A nanobody against a HIT domain-containing protein from Streptosporangiales

This site posed a mixed chemical problem. Aromatic and aliphatic side chains from a strand and neighbouring helices lay among arginines, acidic residues and loops with exposed backbone. A binder had to cover the nonpolar surface while leaving the polar groups either paired or open to water. The structures were all modelled, and every verdict on binding was a prediction drawn from the modelled interface, with nothing measured.

The target sequence: MIADCFLCRSAAGADDIPWTDRPLWLDPRCGVVLPGMGGLSPGYLLLAPIRHVHSLRTAVASDRSERDFREFVAEVLDFLVRRHGDLTYWEHGGASTENLLPRSACIDHAHLHIVPGFHDLPRPPACQSFPDLASALSDNPEDGAPYLLLGHHKGPCHVGADIGRSQYYRREWAKILGKPDHWDYLVTEDGTNTMRTIDSFFPHRA

The starting nanobody, 112 residues long: EVQLVESGGGLVQAGGSLRLSCVASGILSSSNMIAWYRQPPGNERDWVATITSKYTWYADSVKGRFTVSRDNAKNTLYLQMNSLEPEDTATYYCWDIIKEIWGQGTLVTVSS

Numbering ran sequentially along each chain, without an antibody numbering scheme. In the starting model, the nanobody's CDR1 lay by the target strand Leu24 to Asp27, CDR2 reached the loop spanning Gly13 to Pro23, and CDR3 faced the helix carrying Phe79 and Arg82. The framework met the target's tail, Phe202 to Ala206. A script chose the substitutions, and each candidate was compared with the parent sequence, meaning the best design up to that point.

Ile34Leu, in CDR1, was predicted to impair binding. The isoleucine had no persistent contact with the target, and the leucine variant could not be placed reliably, so contacts offered no explanation. Any effect was probably indirect, through the nanobody's own packing. Ile34 stayed.

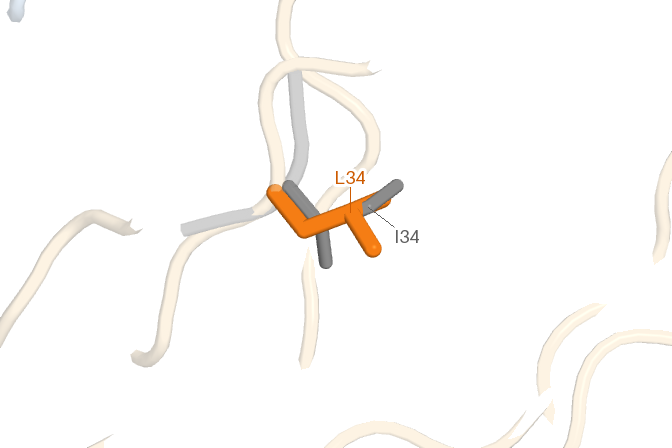
Ile34Leu, with the old side chain in gray and the new one in orange; target residues, blue in the close-ups, are too distant to appear here. Only one of the repeated predictions is pictured each time, with dashes for its possible hydrogen bonds; the discussion ignores those that don't recur across predictions.

Ile97Ser, in CDR3, came out behind in the prediction and was dropped. The isoleucine had rested against the target's Phe79 and Phe202, whereas serine gave no dependable model of the complex. A small hydroxyl-bearing side chain was presumably a poor cover for aromatic rings.

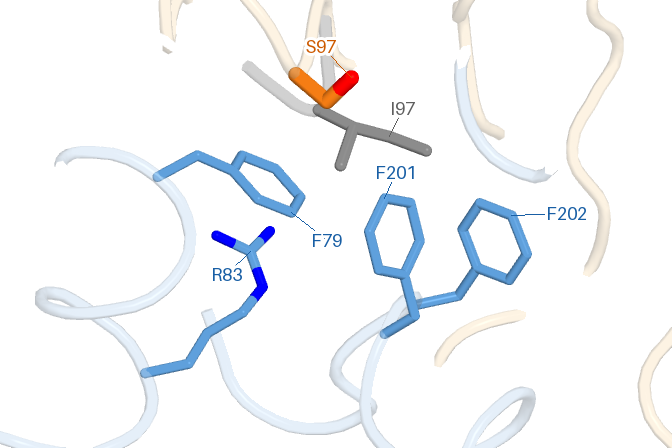
Ile97Ser beside the target's Phe79, Arg83, Phe201 and Phe202.

Together, Met33Val in CDR1 and Lys54His in CDR2 were predicted to weaken binding. Met33 had touched the target's Trp25 and Phe201, while Lys54 had hydrogen-bonded to the Gly13 backbone and formed a salt bridge with Asp15. The variant's placement was uncertain. Valine has less reach than methionine and histidine is mostly uncharged, so either could have been responsible. Neither was kept.

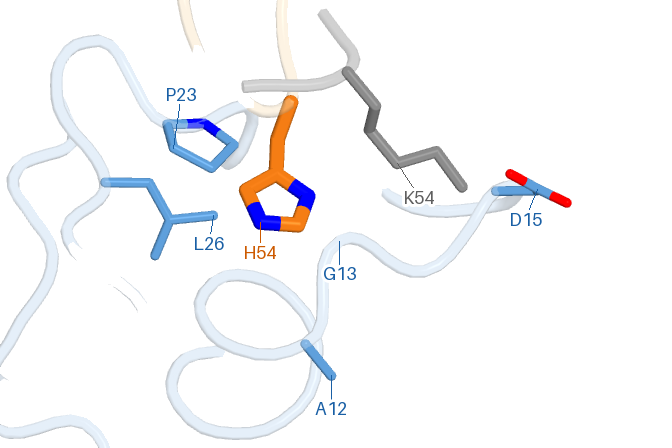
Lys54His, laid onto the earlier design's pose, near the target's Gly13, Asp15 and Pro23.

Ser31Val in CDR1, paired with Ile97Leu, was predicted to improve binding, and this became the parent sequence. Valine gave up the serine's contact with the target's Asp27, and leucine touched Phe202 but no longer Phe79. These losses did not explain the gain, and neither substitution could be credited separately.

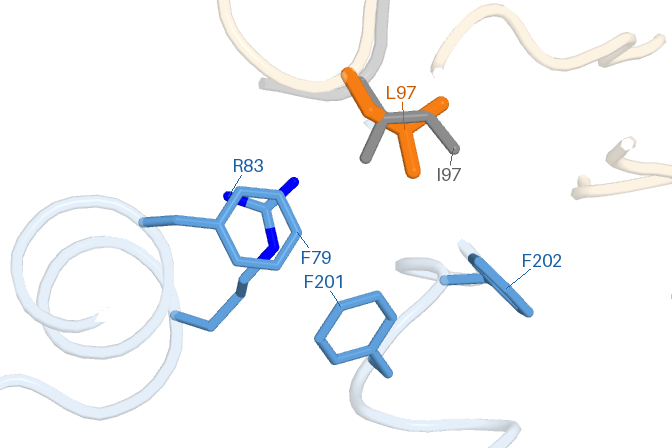
Ile97Leu among the target's Phe79, Arg83, Phe201 and Phe202.

With Trp57Glu in CDR2, the candidate came out far behind in the prediction. The indole had lain against the target's Arg22, Leu24, Ile198 and Phe202, and without it the model found no convincing arrangement. Glutamate might in principle pair with the arginine, but it would bring charge to a largely nonpolar patch and leave much of it uncovered. Trp57 remained.

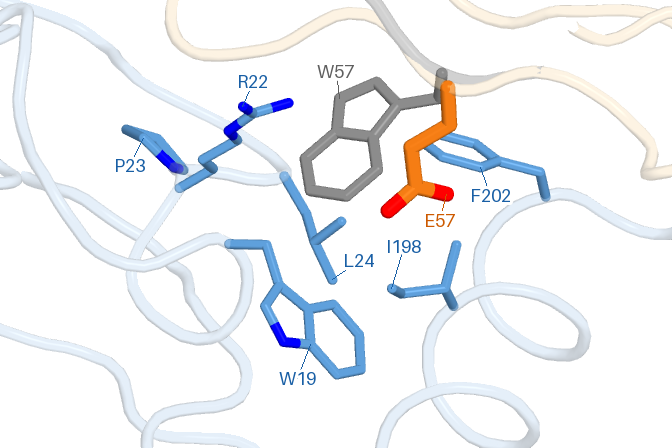
Trp57Glu, laid onto the earlier design's pose, with the target's Arg22, Leu24, Ile198 and Phe202.

Leu97Phe was predicted to weaken binding and was discarded. The ring reached the target's Phe79 and Pro203 as well as Phe202. However, the nanobody's Trp95 lost its contact with Pro203, and Ile98 lost its backbone hydrogen bond to Arg82. The bulkier residue seemed to gain its contacts at the expense of its neighbours.

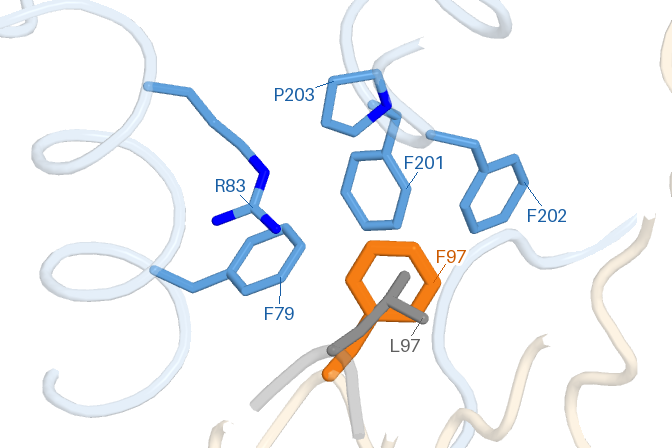
Leu97Phe with the target's Phe79, Phe201, Phe202 and Pro203.

The CDR2 substitution Tyr55His was predicted to impair binding severely. Tyrosine had hydrogen-bonded to the target backbone at Gly13 and Ala14 while nestling against Ile17, Arg22 and Pro23. Histidine yielded no trustworthy complex, probably because its shorter, more polar side chain could neither fill that space nor reach the same backbone. Tyr55 was retained.

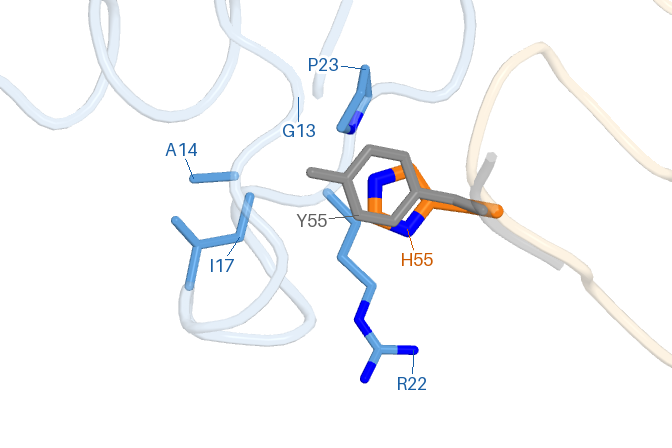
Tyr55His beside the target's Gly13, Ala14, Ile17, Arg22 and Pro23.

Ile98Gly, in CDR3, came out behind in the prediction and was set aside. Ile98 had touched the target's Trp25 and Glu75, with its backbone hydrogen-bonded to Arg82. The glycine variant had no well-defined placement. Removing the side chain would sacrifice nonpolar contact and might also loosen the backbone that met the arginine.

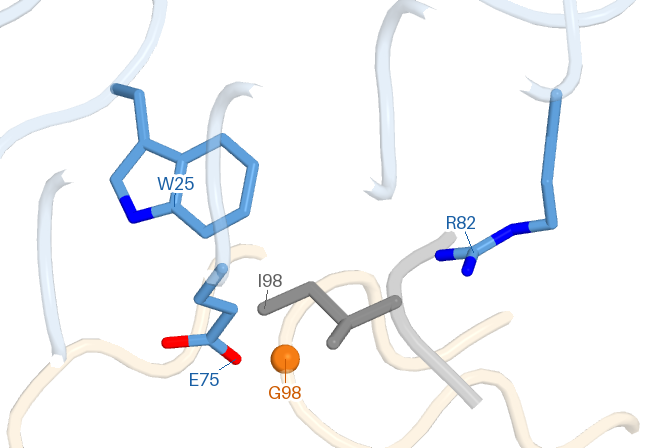
Ile98Gly near the target's Trp25, Glu75 and Arg82.

Glu100Asp, also in CDR3, left predicted binding about the same. Glutamate had formed salt bridges with the target's Arg82 and Arg83, while the shorter aspartate held no lasting contact. Those bridges apparently contributed little overall, as is common for ion pairs exposed to water. The parent sequence kept Glu100.

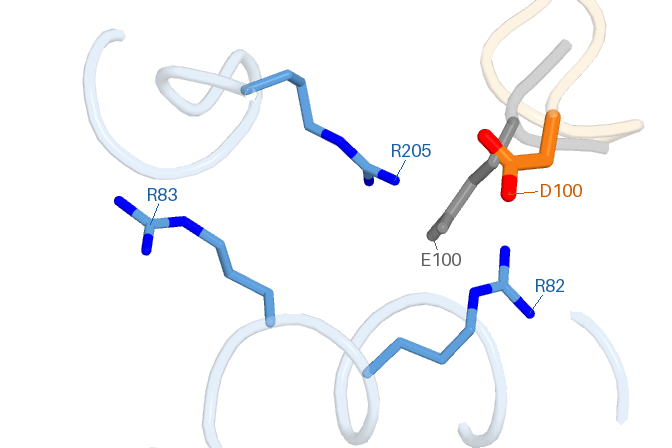
Glu100Asp with the target's Arg82, Arg83 and Arg205.

The CDR1 combination Val31Ala, Met33Pro and Ile34Leu was predicted to strengthen binding, and all three were carried forward. Ala31 regained contact with the target's Asp27, Pro33 kept Trp25 but released Phe201, and Leu34 stayed off the target. The nanobody's Thr52 moved its hydrogen bond from the backbone of Pro23 to that of Leu24 and met Trp25. Leu97 picked up Phe201, while Trp47 and Thr52 left Phe202.

This suggested a subtle reseating against the target strand, though no single substitution could take the credit. Leu34, unfavourable alone, was at least tolerated in this company.

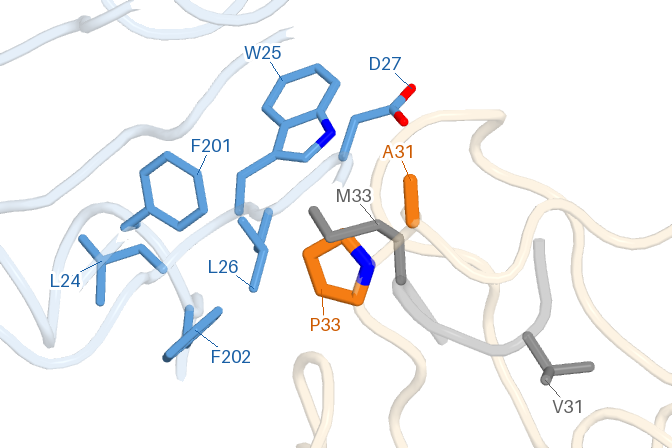
Met33Pro and Val31Ala with the target's Leu24, Trp25, Leu26, Asp27, Phe201 and Phe202.

Pro33Ile with Leu97Ile came out far behind in the prediction, and the pair was rejected. Ile33 still touched the target's Trp25, and Ile97 kept Phe79 and Phe202 while losing Phe201. The nanobody's Trp95 gained Ala206, but Thr52 lost both its hydrogen bond to Leu24 and its contact with Trp25. A poorer fit along the strand was plausible, although this candidate alone could not assign the cause.

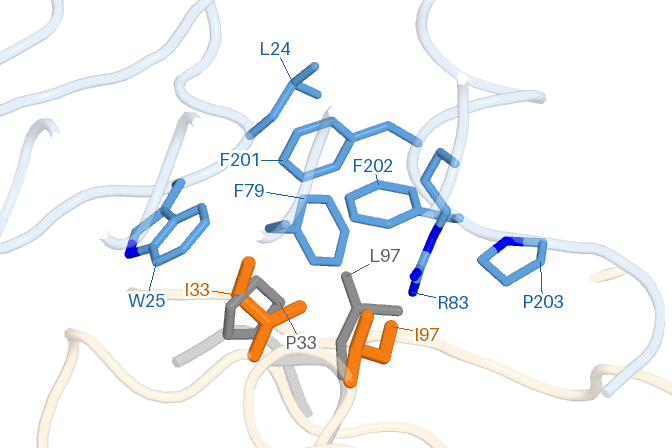
Leu97Ile and Pro33Ile among the target's Leu24, Trp25, Phe79, Phe201 and Phe202.

Leu97Ile by itself was predicted to improve binding and entered the parent sequence. Isoleucine again held the target's Phe79 and Phe202 without Phe201, so the advantage may have come from its shape, since it added no contact. The comparison also pointed to Pro33Ile as the damaging substitution in the preceding pair.

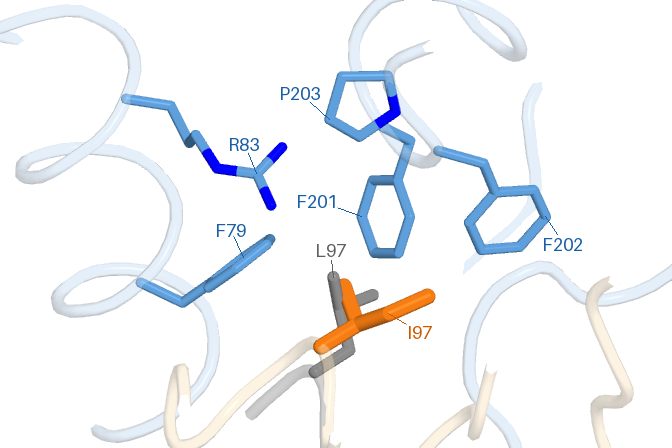
Leu97Ile beside the target's Phe79, Phe201, Phe202 and Pro203.

Lys54Val was predicted to weaken binding greatly. The hydrogen bond to the target's Gly13 and the salt bridge with Asp15 disappeared, leaving valine against Pro23, and the nanobody shifted. Its Thr52 gained Phe202 and Trp57 gained Arg205, but Tyr37 lost its hold on Pro203 and Ala206, and Glu44 lost its salt bridge with Arg205. The long, charged lysine apparently helped set the whole orientation, and it stayed.

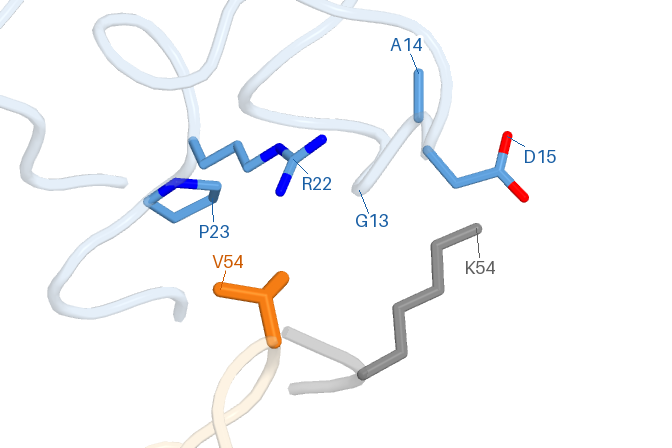
Lys54Val near the target's Gly13, Ala14, Asp15 and Pro23.

For Pro33Leu, the prediction was that binding would be sharply impaired. Proline had by now lain against the target's Trp25 and Phe202; leucine touched Trp25 and Phe201. The nanobody's Trp47 regained Phe202, but Asp46 lost a salt bridge with Arg205, and Thr52 again lost its hydrogen bond to Leu24. As with isoleucine, a bulkier residue lacking proline's backbone constraint seemed to disturb the fit along the strand. Pro33 was kept.

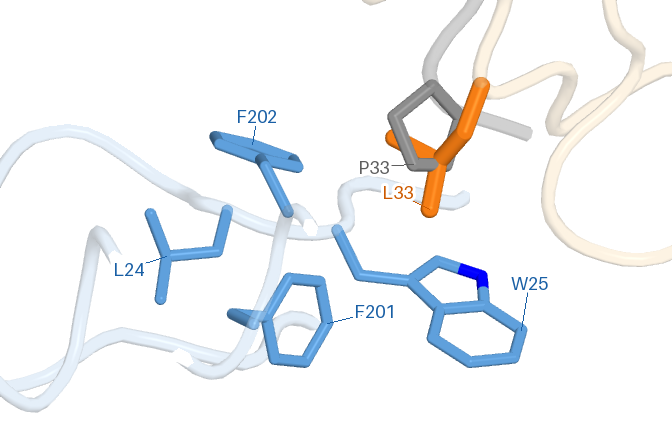
Pro33Leu with the target's Leu24, Trp25, Phe201 and Phe202.

Ala31Gly came out about level in the prediction, so alanine remained. Contact with the target's Asp27 gave way to a backbone-to-backbone hydrogen bond with Leu26. The nanobody's Asn32 also gained a hydrogen bond to Trp25, and Glu44 touched Arg205. Glycine's added flexibility may have offset these new interactions.

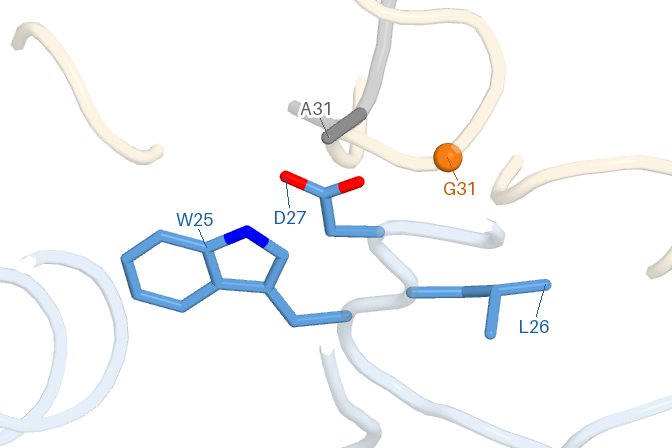
Ala31Gly beside the target's Trp25, Leu26 and Asp27.

Ile97Val was predicted to strengthen binding and was adopted. Valine kept the target's Phe202 and relinquished Phe79, while the neighbouring nanobody residue Ile98 gained Phe201. Trimming a methyl group may have let CDR3 settle more comfortably against the phenylalanines while staying nonpolar, a reading consistent with the setbacks from both serine and phenylalanine.

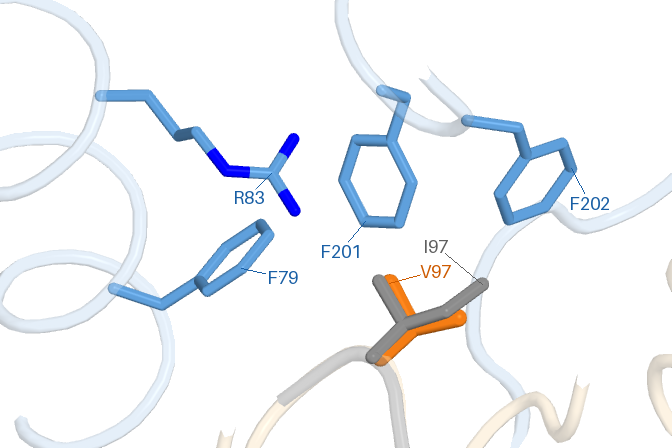
Ile97Val among the target's Phe79, Arg83, Phe201 and Phe202.

A candidate combining Ala31Leu, Tyr55Phe and Thr56Asp came out behind in the prediction and was not taken forward. Leu31 added the target's Pro28 to Asp27, and Asp56 preserved the threonine's backbone hydrogen bond to Arg22. Phe55 kept the ring contacts but, lacking a hydroxyl, lost the hydrogen bonds to Gly13 and Ala14. The nanobody's Pro33 also left Trp25, and Thr52 left Leu24. Either the missing hydroxyl or the disturbance along the strand could have mattered.

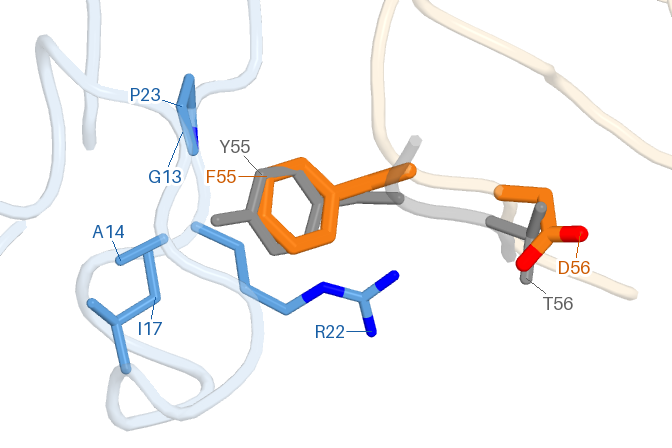
Tyr55Phe and Thr56Asp with the target's Gly13, Ala14, Ile17, Arg22 and Pro23.

Ser53Arg, in CDR2, made no clear difference to predicted binding. Serine had only grazed the target's Leu26, whereas arginine lay along Leu26 and Pro28. The added contact may have merely repaid the cost of ordering a long, flexible side chain. Ser53 stayed.

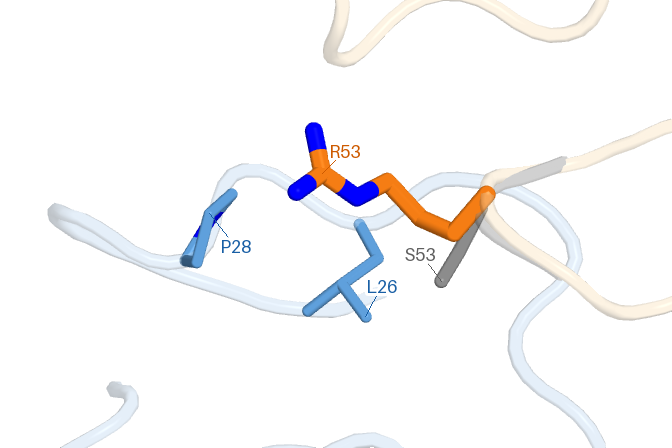
Ser53Arg beside the target's Leu26 and Pro28.

The best design overall carried Ser31Ala, Met33Pro, Ile34Leu and Ile97Val. It came out far ahead of the starting nanobody in the prediction, with a confidently modelled interface.

Its sequence: EVQLVESGGGLVQAGGSLRLSCVASGILSSANPLAWYRQPPGNERDWVATITSKYTWYADSVKGRFTVSRDNAKNTLYLQMNSLEPEDTATYYCWDVIKEIWGQGTLVTVSS

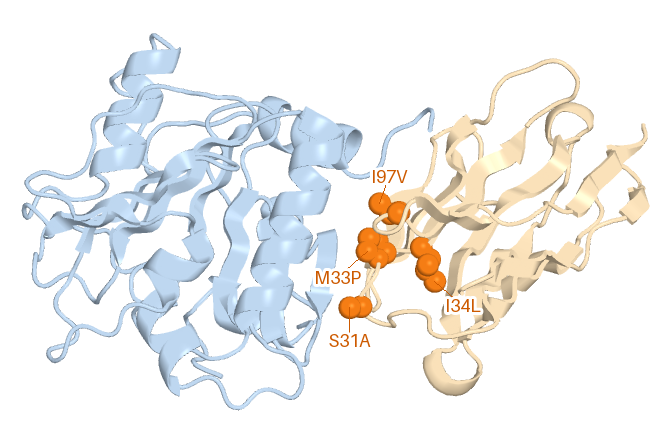
The whole final complex, with the target in pale blue, the nanobody in pale orange and the side chains that differ from the start as orange spheres.

For this target, the predictions favoured a CDR2 that combined a broad aromatic surface with polar anchors: Trp57 over the target's Arg22, Leu24 and Phe202, Tyr55 bonded to the backbone of Gly13 and Ala14, and Lys54 paired with Asp15. On the nonpolar patch formed by Trp25, Phe79, Phe201 and Phe202, they favoured compact Pro33, a small branched hydrophobe at nanobody position 97, preferably valine, and the larger Ile98 beside it. Thr52's hydrogen bond to the target's Leu24 accompanied the better designs, and the framework residues Tyr37, Asp46 and Trp47 held the target's tail, though none of these was tested by substitution.

The predictions were more permissive at nanobody positions 31, 53 and 100, where glycine, arginine and aspartate respectively changed little. They argued against replacing Pro33 with leucine or isoleucine, putting serine or phenylalanine at 97, stripping the side chain from 98, and introducing valine at 54, histidine at 55 or glutamate at 57. Across the run, they favoured side chains that let their neighbours stay seated over those that simply touched more of the target.